# A nanobody against a bacterial YjjG-family nucleotidase

The target is a bacterial noncanonical pyrimidine nucleotidase of the YjjG family. The sequence used here may represent a single domain of the protein.

Target sequence: MRKAILFDLDDTLLDFHRSERDAIKKTLSSFGINADDTMMEYYSRVNDSQWKLLEKGELTRDQVLTRRFEIFYAGIGKPGIDPDETWRRYEHNLSESWYYIGGAEELLSEMCRDYELYIVSNGTASVQDGRIAASGIGKYFKDIFISQRIGFNKPDKRFFDAVFERLDGLARSEALIIGDSLSSDIKGGKNAGIATLWYNPHNGRADGDIQPDYEVTSLDMIPVVAEMFFDGKSE

The binder is a nanobody (VHH) of 117 residues.

Starting sequence: QVQLAESGGGLVQPGGSLRLSCSASGGSLRIYNMGWYRQAPGKQRELVASIYMRSSRYTNYADSVKGRFTISRDNVEKRVYLEMNNLKPEDTAVYYCNALAVKANYWGQGTQVTVSS

Co-folded model of the target and the binder:
Amino acid sequence: MRKAILFDLDDTLLDFHRSERDAIKKTLSSFGINADDTMMEYYSRVNDSQWKLLEKGELTRDQVLTRRFEIFYAGIGKPGIDPDETWRRYEHNLSESWYYIGGAEELLSEMCRDYELYIVSNGTASVQDGRIAASGIGKYFKDIFISQRIGFNKPDKRFFDAVFERLDGLARSEALIIGDSLSSDIKGGKNAGIATLWYNPHNGRADGDIQPDYEVTSLDMIPVVAEMFFDGKSE
Amino acid sequence: QVQLAESGGGLVQPGGSLRLSCSASGGSLRIYNMGWYRQAPGKQRELVASIYMRSSRYTNYADSVKGRFTISRDNVEKRVYLEMNNLKPEDTAVYYCNALAVKANYWGQGTQVTVSS
């Protein structure tokens, strides 16, 4: 029996919110705007809102890239700045920024000995490739699946269909998806018939129809849950 | 069924130390995680510390005890220890051993720890 773990990248293993703040501050500075905390939090809310529409199938990735800056600039009274030039600079800056979630690298260094590890991420391939290369995180993983390269996004079942097609006879019952996002990772895992472990460090509520199979509030509990899950499959 | 036996509680003065012990017996169930929870009167049971039985590297501590308490394990004997140093009145509680197996959490009967001058 194989033991495969599909890890979300952003806000599970790498601190996306911190990189997002760094990248937007640097980008806006290059247009002469000195972003304060309020402005950076506004961008973060706009960015999240657009990616959530993509998850629902209401926007394409290209629309997300441009629309977030159209909305953002309108909201801060700067509608004359080119949103396309902005997202190109922003994605370059984001591709250079990485911070591990505390304990994530140590976890991966041990888990890669017992499990097949894979990254499953929504995002722009050049951004995620840059962050994976710079951080060195890729050395723990057997393969990396990024939605831009796949052509579908989490939580769409077709993203996972493409992933499993590449994984050479891996059964859905032999896989566990781990991520922080109910609407992307947990819903995606359920759509694909994969066991789900929600990483919930902020004690949010699993509400509505999206109920994870397992939940942890600390990365340190992941080895416990993974061992239990896979032992239950072999018995 | 798994049965848990705690020992080592008692009365100590502030700044003192205690060592709790818990052993798991009964049955052949695989134990994945062991640890300690505590419950003060009128409060909910809360995690104190836990440890992954396969690797001592993976421990989890309540913020209120970090740096003062240390959990350790003997996986062969299915036993855990909690070294409690620099004890404070707010550590006063019944301490319960917990063991996590595939289908259930198992709980000890509890041991009283009282920190009072």

The site consists mainly of two helical stretches of the target, one running from E106 to D114 and the other from D220 to G232. It combines the nonpolar side chains of L107, M221, P223, V224 and M228 with many acidic groups, including E106, E110, D114, D220, E227 and D231. Numbering is sequential along each chain and does not follow an antibody scheme. All binder residues discussed are numbered 102 or lower, and all target residues 106 or higher.

In the starting design, CDR1 places R30, Y32 and N33 along the target's C-terminal helix. From CDR2, Y52 lies on the same helix, R54 and R57 pair with the target's D114 and E110, and Y58 bridges the two stretches. CDR3 contributes L100, which rests on the target's M228.

All structures and binding outcomes described here are computational predictions, not experimental measurements. Each mutant is built from the best design so far, called the reference, and is compared with it.

## CDR2 and neighbouring contacts

The Y52L mutant ranks far lower than the starting design, which remains the reference. The binder's Y52 lies against P223, V224 and E227 of the target, forming hydrogen bonds with E227 and the backbone of P223. With leucine, the complex cannot be placed reliably, so there are no new contacts to interpret. Leucine is hydrophobic but shorter and branched, and it probably cannot reproduce the broad, flat surface that the ring presents to the helix.

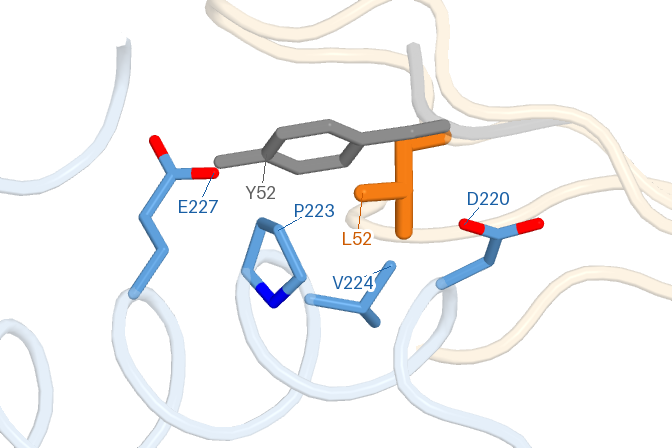
Y52L laid onto the earlier design's pose near target residues D220, P223, V224 and E227, with the old side chain in gray, the new one in orange and the target's residues in blue. Throughout, dashed lines are the polar contacts of just the one model drawn; a bond that most other predictions lack is treated as absent in the text.

Y58F outperforms the reference in silico and replaces it. The binder's tyrosine sits against the target's L107, E110, D220 and P223 and makes a hydrogen bond to E110. Phenylalanine touches the same residues but gives up that bond. Elsewhere, the binder loses the contact of N33 with M221, the hydrogen bond from Y52 to the P223 backbone, and the packing of R57 on E110. A gain despite these losses suggests that the ring supplies what matters at position 58, and that the hydroxyl may cost more to remove from water than its bond repays.

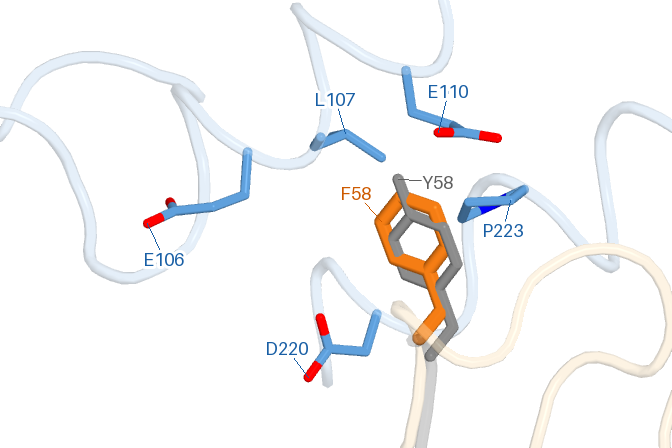
Y58F with target residues E106, L107, E110, D220 and P223.

The double mutation Y52L/S55G is expected to reduce affinity sharply and is not kept. In the reference, the binder's Y52 covers P223 and V224 and bonds to E227, while S55 only grazes the target's E110. The mutant yields no dependable model of the complex. Y52L alone has already had this effect, so the loss of the ring is a sufficient explanation. Glycine at position 55 does not compensate, but its own effect is unknown.

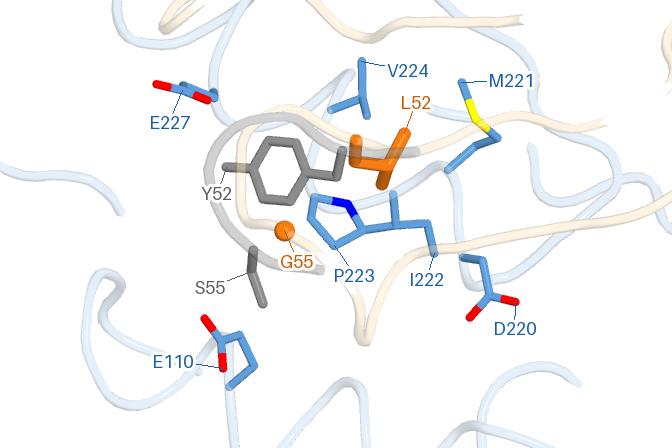
Y52L/S55G laid onto the earlier design's pose, with target residues E110, D220, M221, I222, P223, V224 and E227.

R54K/A101T ranks higher than the reference, and both mutations are carried forward. The binder's R54 forms salt bridges with the target's D114 and E227, whereas lysine retains only the one to D114. In CDR3, A101 has no consistent contact, and the threonine that replaces it just brushes the target's M228. The binder's N33 also regains its contact with M221. Lysine preserves a positive charge beside an acidic surface and threonine adds a little bulk, but these small changes do not clearly explain the gain. Neither mutation is tested alone, so neither can be credited with it.

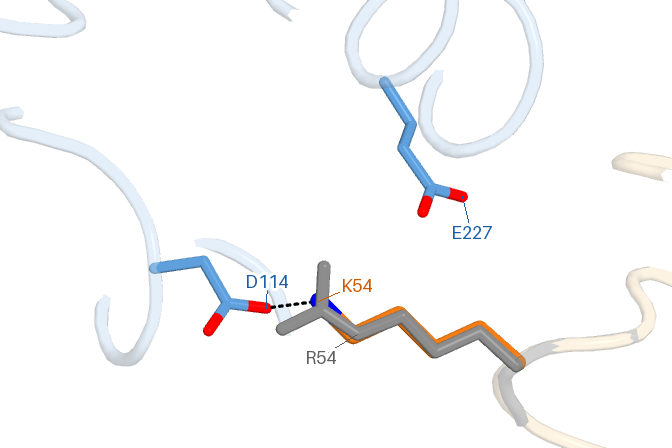
R54K with target residues D114 and E227.

## Along the target's C-terminal helix

L100Y underperforms the reference by a wide margin in silico and is discarded. The binder's leucine rests on the target's M228, a favourable pairing of nonpolar side chains. Tyrosine contacts M221 instead, and the nanobody shifts on the target. The larger, more rigid side chain probably does not fit where leucine does, so that its new contact comes at the expense of the original binding arrangement.

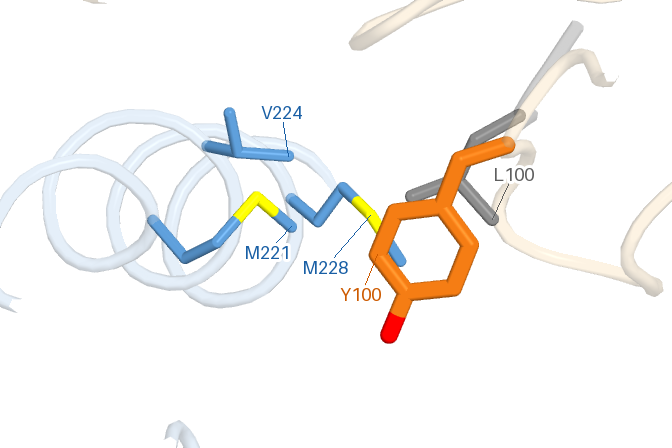
L100Y with target residues M221, V224 and M228.

A large drop in affinity is predicted for N33Y, and the reference is unchanged. The binder's compact N33 sits against the target's M221 and V224. These nonpolar neighbours might seem to invite an aromatic residue, yet the tyrosine mutant has no well-defined position on the target. The likely reason is limited space, since a side chain that already touches the helix may have little room to grow.

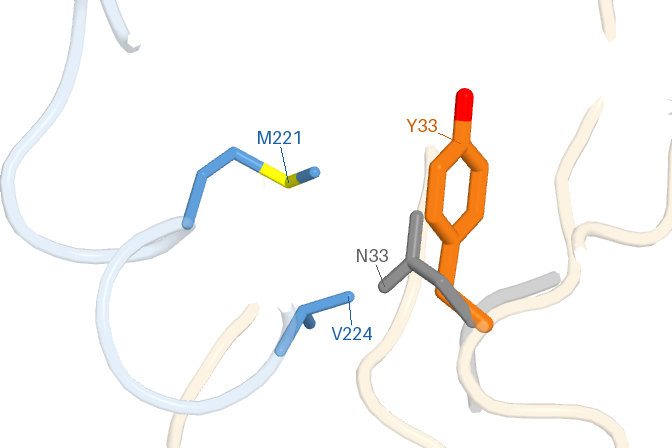
N33Y with target residues M221 and V224.

Y52E also ranks far lower and is set aside. The binder's tyrosine covers P223, V224 and E227 and donates a hydrogen bond to E227, while the glutamate mutant produces no trustworthy complex. Like leucine, glutamate removes the ring. It would also bring a negative charge onto the target's nonpolar P223 and V224 and close to the acidic E227, which plausibly adds desolvation and repulsion to the cost of lost packing.

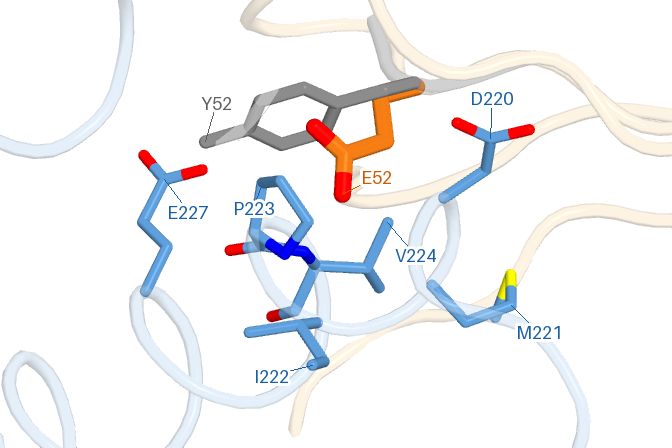
Y52E laid onto the earlier design's pose, with target residues D220, M221, I222, P223, V224 and E227.

R30H ranks about level with the reference and is not adopted. The binder's arginine forms salt bridges with the target's E227 and D231. Histidine, which is shorter and mostly uncharged at neutral pH, replaces these with a hydrogen bond to E227. The salt bridges therefore seem to contribute little beyond what that polar contact provides, perhaps because water competes effectively for the charged groups.

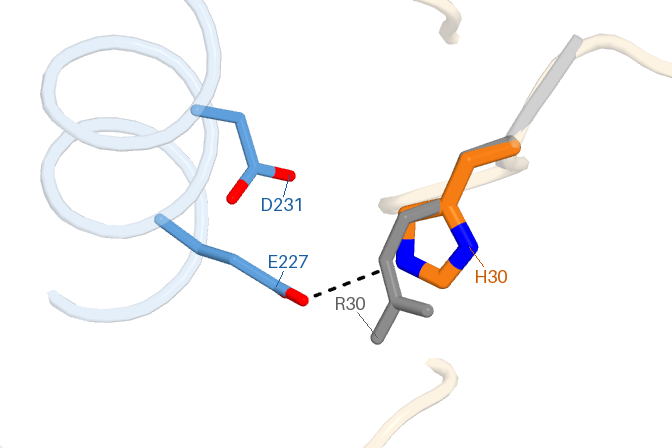
R30H with target residues E227 and D231.

Y52F is expected to leave affinity essentially unchanged, so the reference keeps its tyrosine. Phenylalanine preserves the packing on the target's P223, V224 and E227 but cannot form the hydrogen bond to E227. The binder's R30 and K54 both gain packing against E227, and K54 adds a salt bridge to it, which may offset the loss. Taken with the leucine and glutamate mutants, this points to the aromatic ring as the essential feature of position 52, with the hydroxyl optional.

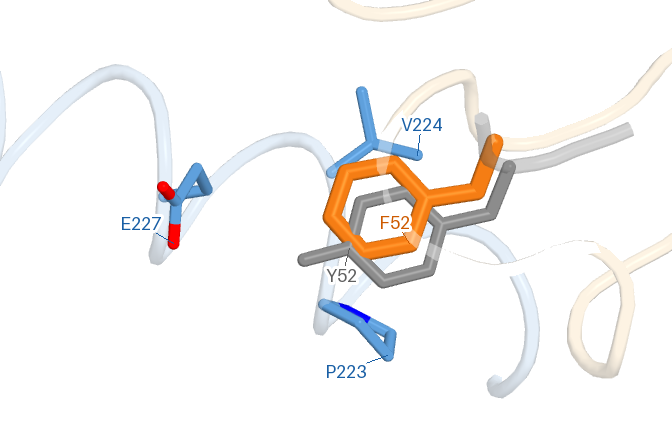
Y52F with target residues P223, V224 and E227.

## The surface around the target's E110

With S55D, the design ranks far lower, and serine is retained. The binder's S55 makes only marginal contact with the target's E110. Aspartate places a second negative charge close to that glutamate, and the nanobody moves from its previous position. Repulsion between the carboxylates is the most plausible cause. A residue that contributes little can thus still be tightly constrained by the charge opposite it.

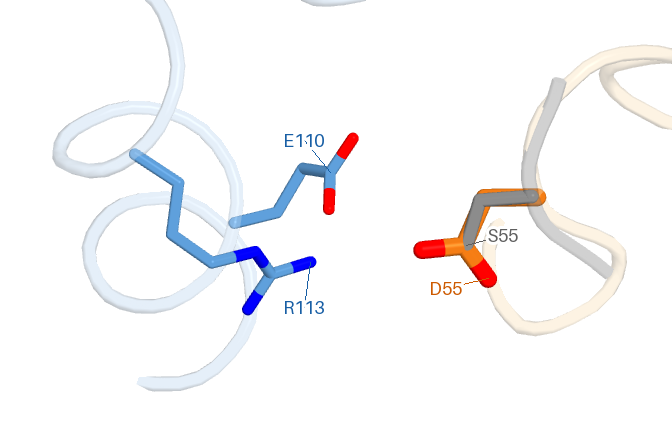
S55D with target residues E110 and R113.

F58V/L100T underperforms in silico, and neither mutation is kept. The binder's F58 reaches L107, E110, D220 and P223, but valine touches only E110 and D220, losing the target's nonpolar residues. Threonine at position 100 still contacts M228, though with a smaller and more polar side chain than leucine. The binder's S55 gains a hydrogen bond to E110, which does not make up the deficit. Reduced hydrophobic packing is a reasonable explanation, but the loss cannot be apportioned between the two mutations.

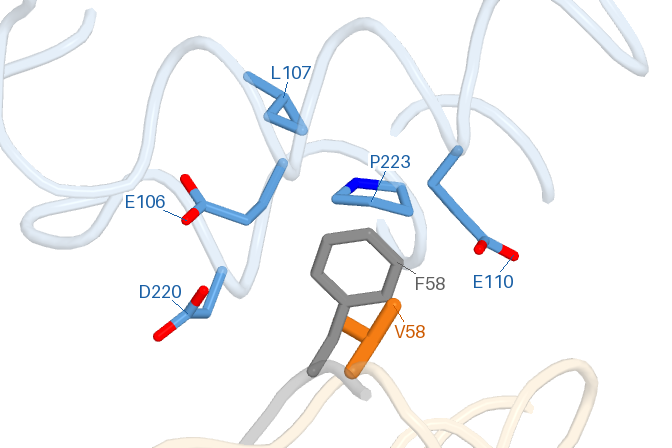
F58V with target residues E106, L107, E110, D220 and P223.

R57H performs about as well as the reference in silico and is not taken forward. In the reference, the binder's R57 forms salt bridges with the target's E106 and E110. Histidine hydrogen-bonds to both glutamates and lies against them. As at position 30, a formal positive charge appears unnecessary if the side chain can still engage the acidic groups.

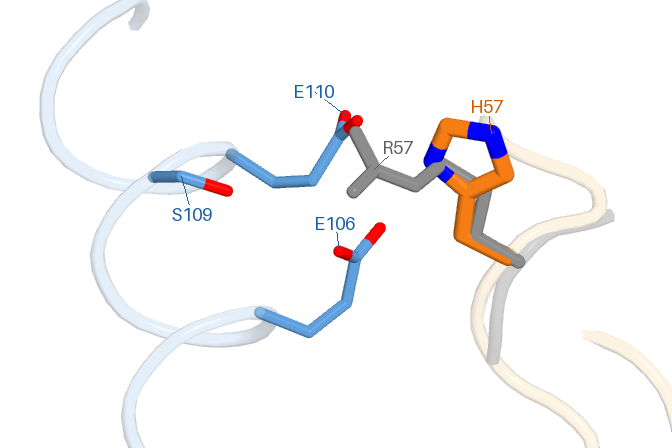
R57H with target residues E106, S109 and E110.

R57D is expected to reduce affinity, so arginine stays. The salt bridges to the target's E106 and E110 disappear, and the binder's aspartate makes no lasting contact in their place. It is short, carries the same charge as the glutamates, and cannot donate hydrogen bonds to them when ionised. Together with R57H, this suggests that position 57 needs a partner for the carboxylates, whether charged or neutral.

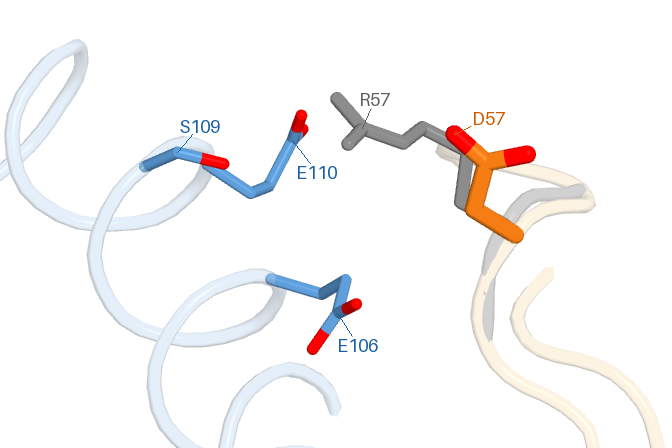
R57D with target residues E106, S109 and E110.

## CDR3, CDR1 and adjoining contacts

V102L is expected to enhance affinity and becomes the new reference. The binder's valine only skims the target's M228, whereas leucine settles against both M228 and D231. The contact between the binder's N33 and M221 is lost, but the balance is favourable. Leucine's extra reach probably closes a gap and extends the nonpolar contact that L100 already makes with M228. Unlike positions 33 and 100, this position seems to have room to spare.

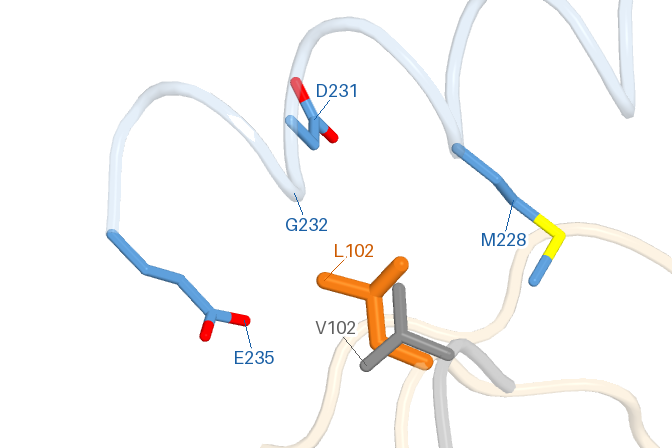
V102L with target residues M228, D231, G232 and E235.

N33Y/R57K ranks far lower than this reference and is dropped. The binder's N33 touches the target's V224, and the tyrosine is modelled against both M221 and V224. At position 57, lysine preserves arginine's packing and salt bridge with E110 and no longer sits close to the like-charged R113 of the target. These contacts do not account for the decline. N33Y is the likelier cause, given its poor result alone, although R57K is never tested separately.

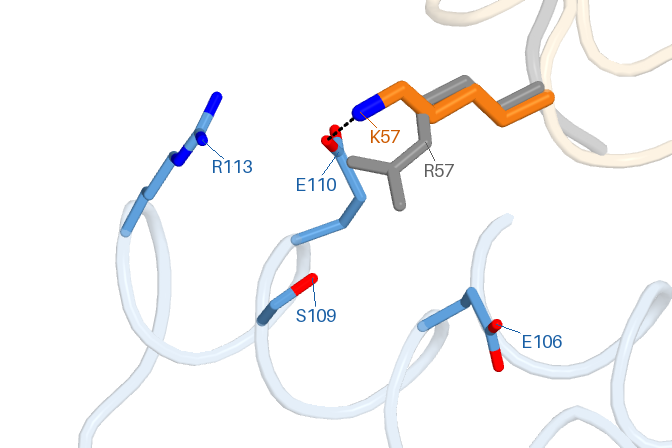
R57K with target residues E106, S109, E110 and R113.

L29V leaves the ranking about where it is and is not retained. Neither leucine nor valine at this CDR1 position makes persistent contact with the target. The result is consistent with a conservative exchange outside the interface that leaves the loop largely undisturbed.

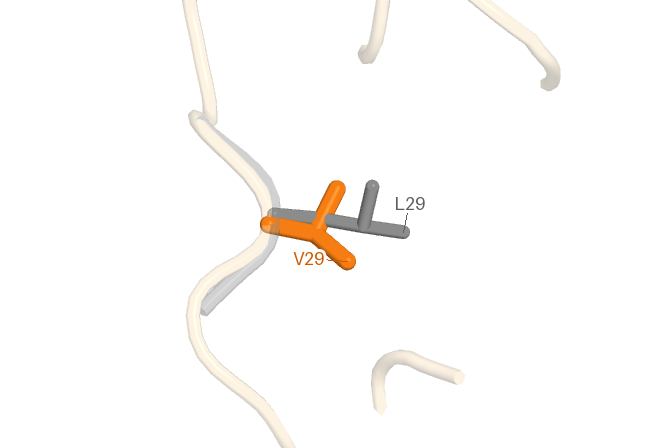
L29V, with no target residue close enough to be drawn.

## What the target asks of a binder

The best design carries R54K/Y58F/A101T/V102L. It ranks far higher than the starting design, and its interface is predicted with confidence.

Final sequence: QVQLAESGGGLVQPGGSLRLSCSASGGSLRIYNMGWYRQAPGKQRELVASIYMKSSRFTNYADSVKGRFTISRDNVEKRVYLEMNNLKPEDTAVYYCNALTLKANYWGQGTQVTVSS

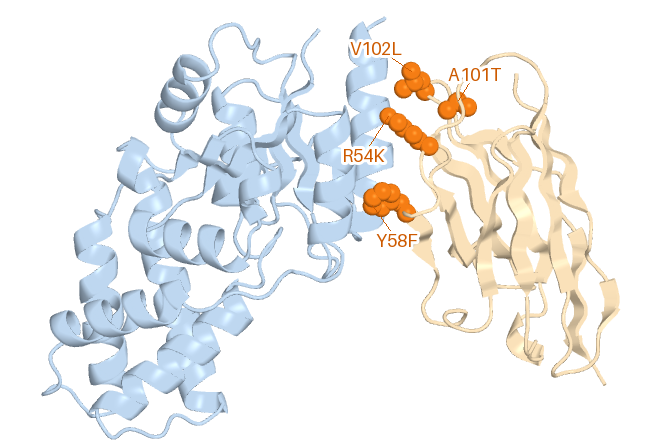
The final complex, with the target in pale blue, the binder in pale orange and the side chains that differ from the start as orange spheres.

The predictions favour an interface built on two aromatic residues of CDR2 and two leucines of CDR3. Binder position 52 needs a ring, tyrosine or phenylalanine, over the target's P223, V224 and E227. Position 58 does best with phenylalanine against L107, E110 and P223. Leucine is preferred at positions 100 and 102, both on M228. In CDR1, the compact N33 suits the contact with V224, while Y32 lies along E227, M228 and D231 and bonds to D231, although its importance is untested.

Facing the target's acidic residues, the predictions favour positive or hydrogen-bonding side chains. Arginine and histidine serve about equally at binder positions 30 and 57, and K54 pairs with D114, though its benefit cannot be separated from that of T101. The changes to avoid are acidic residues at binder positions 52, 55 and 57, removal of the ring at 52, tyrosine at 33 or 100, and smaller side chains at 58 and 100 together.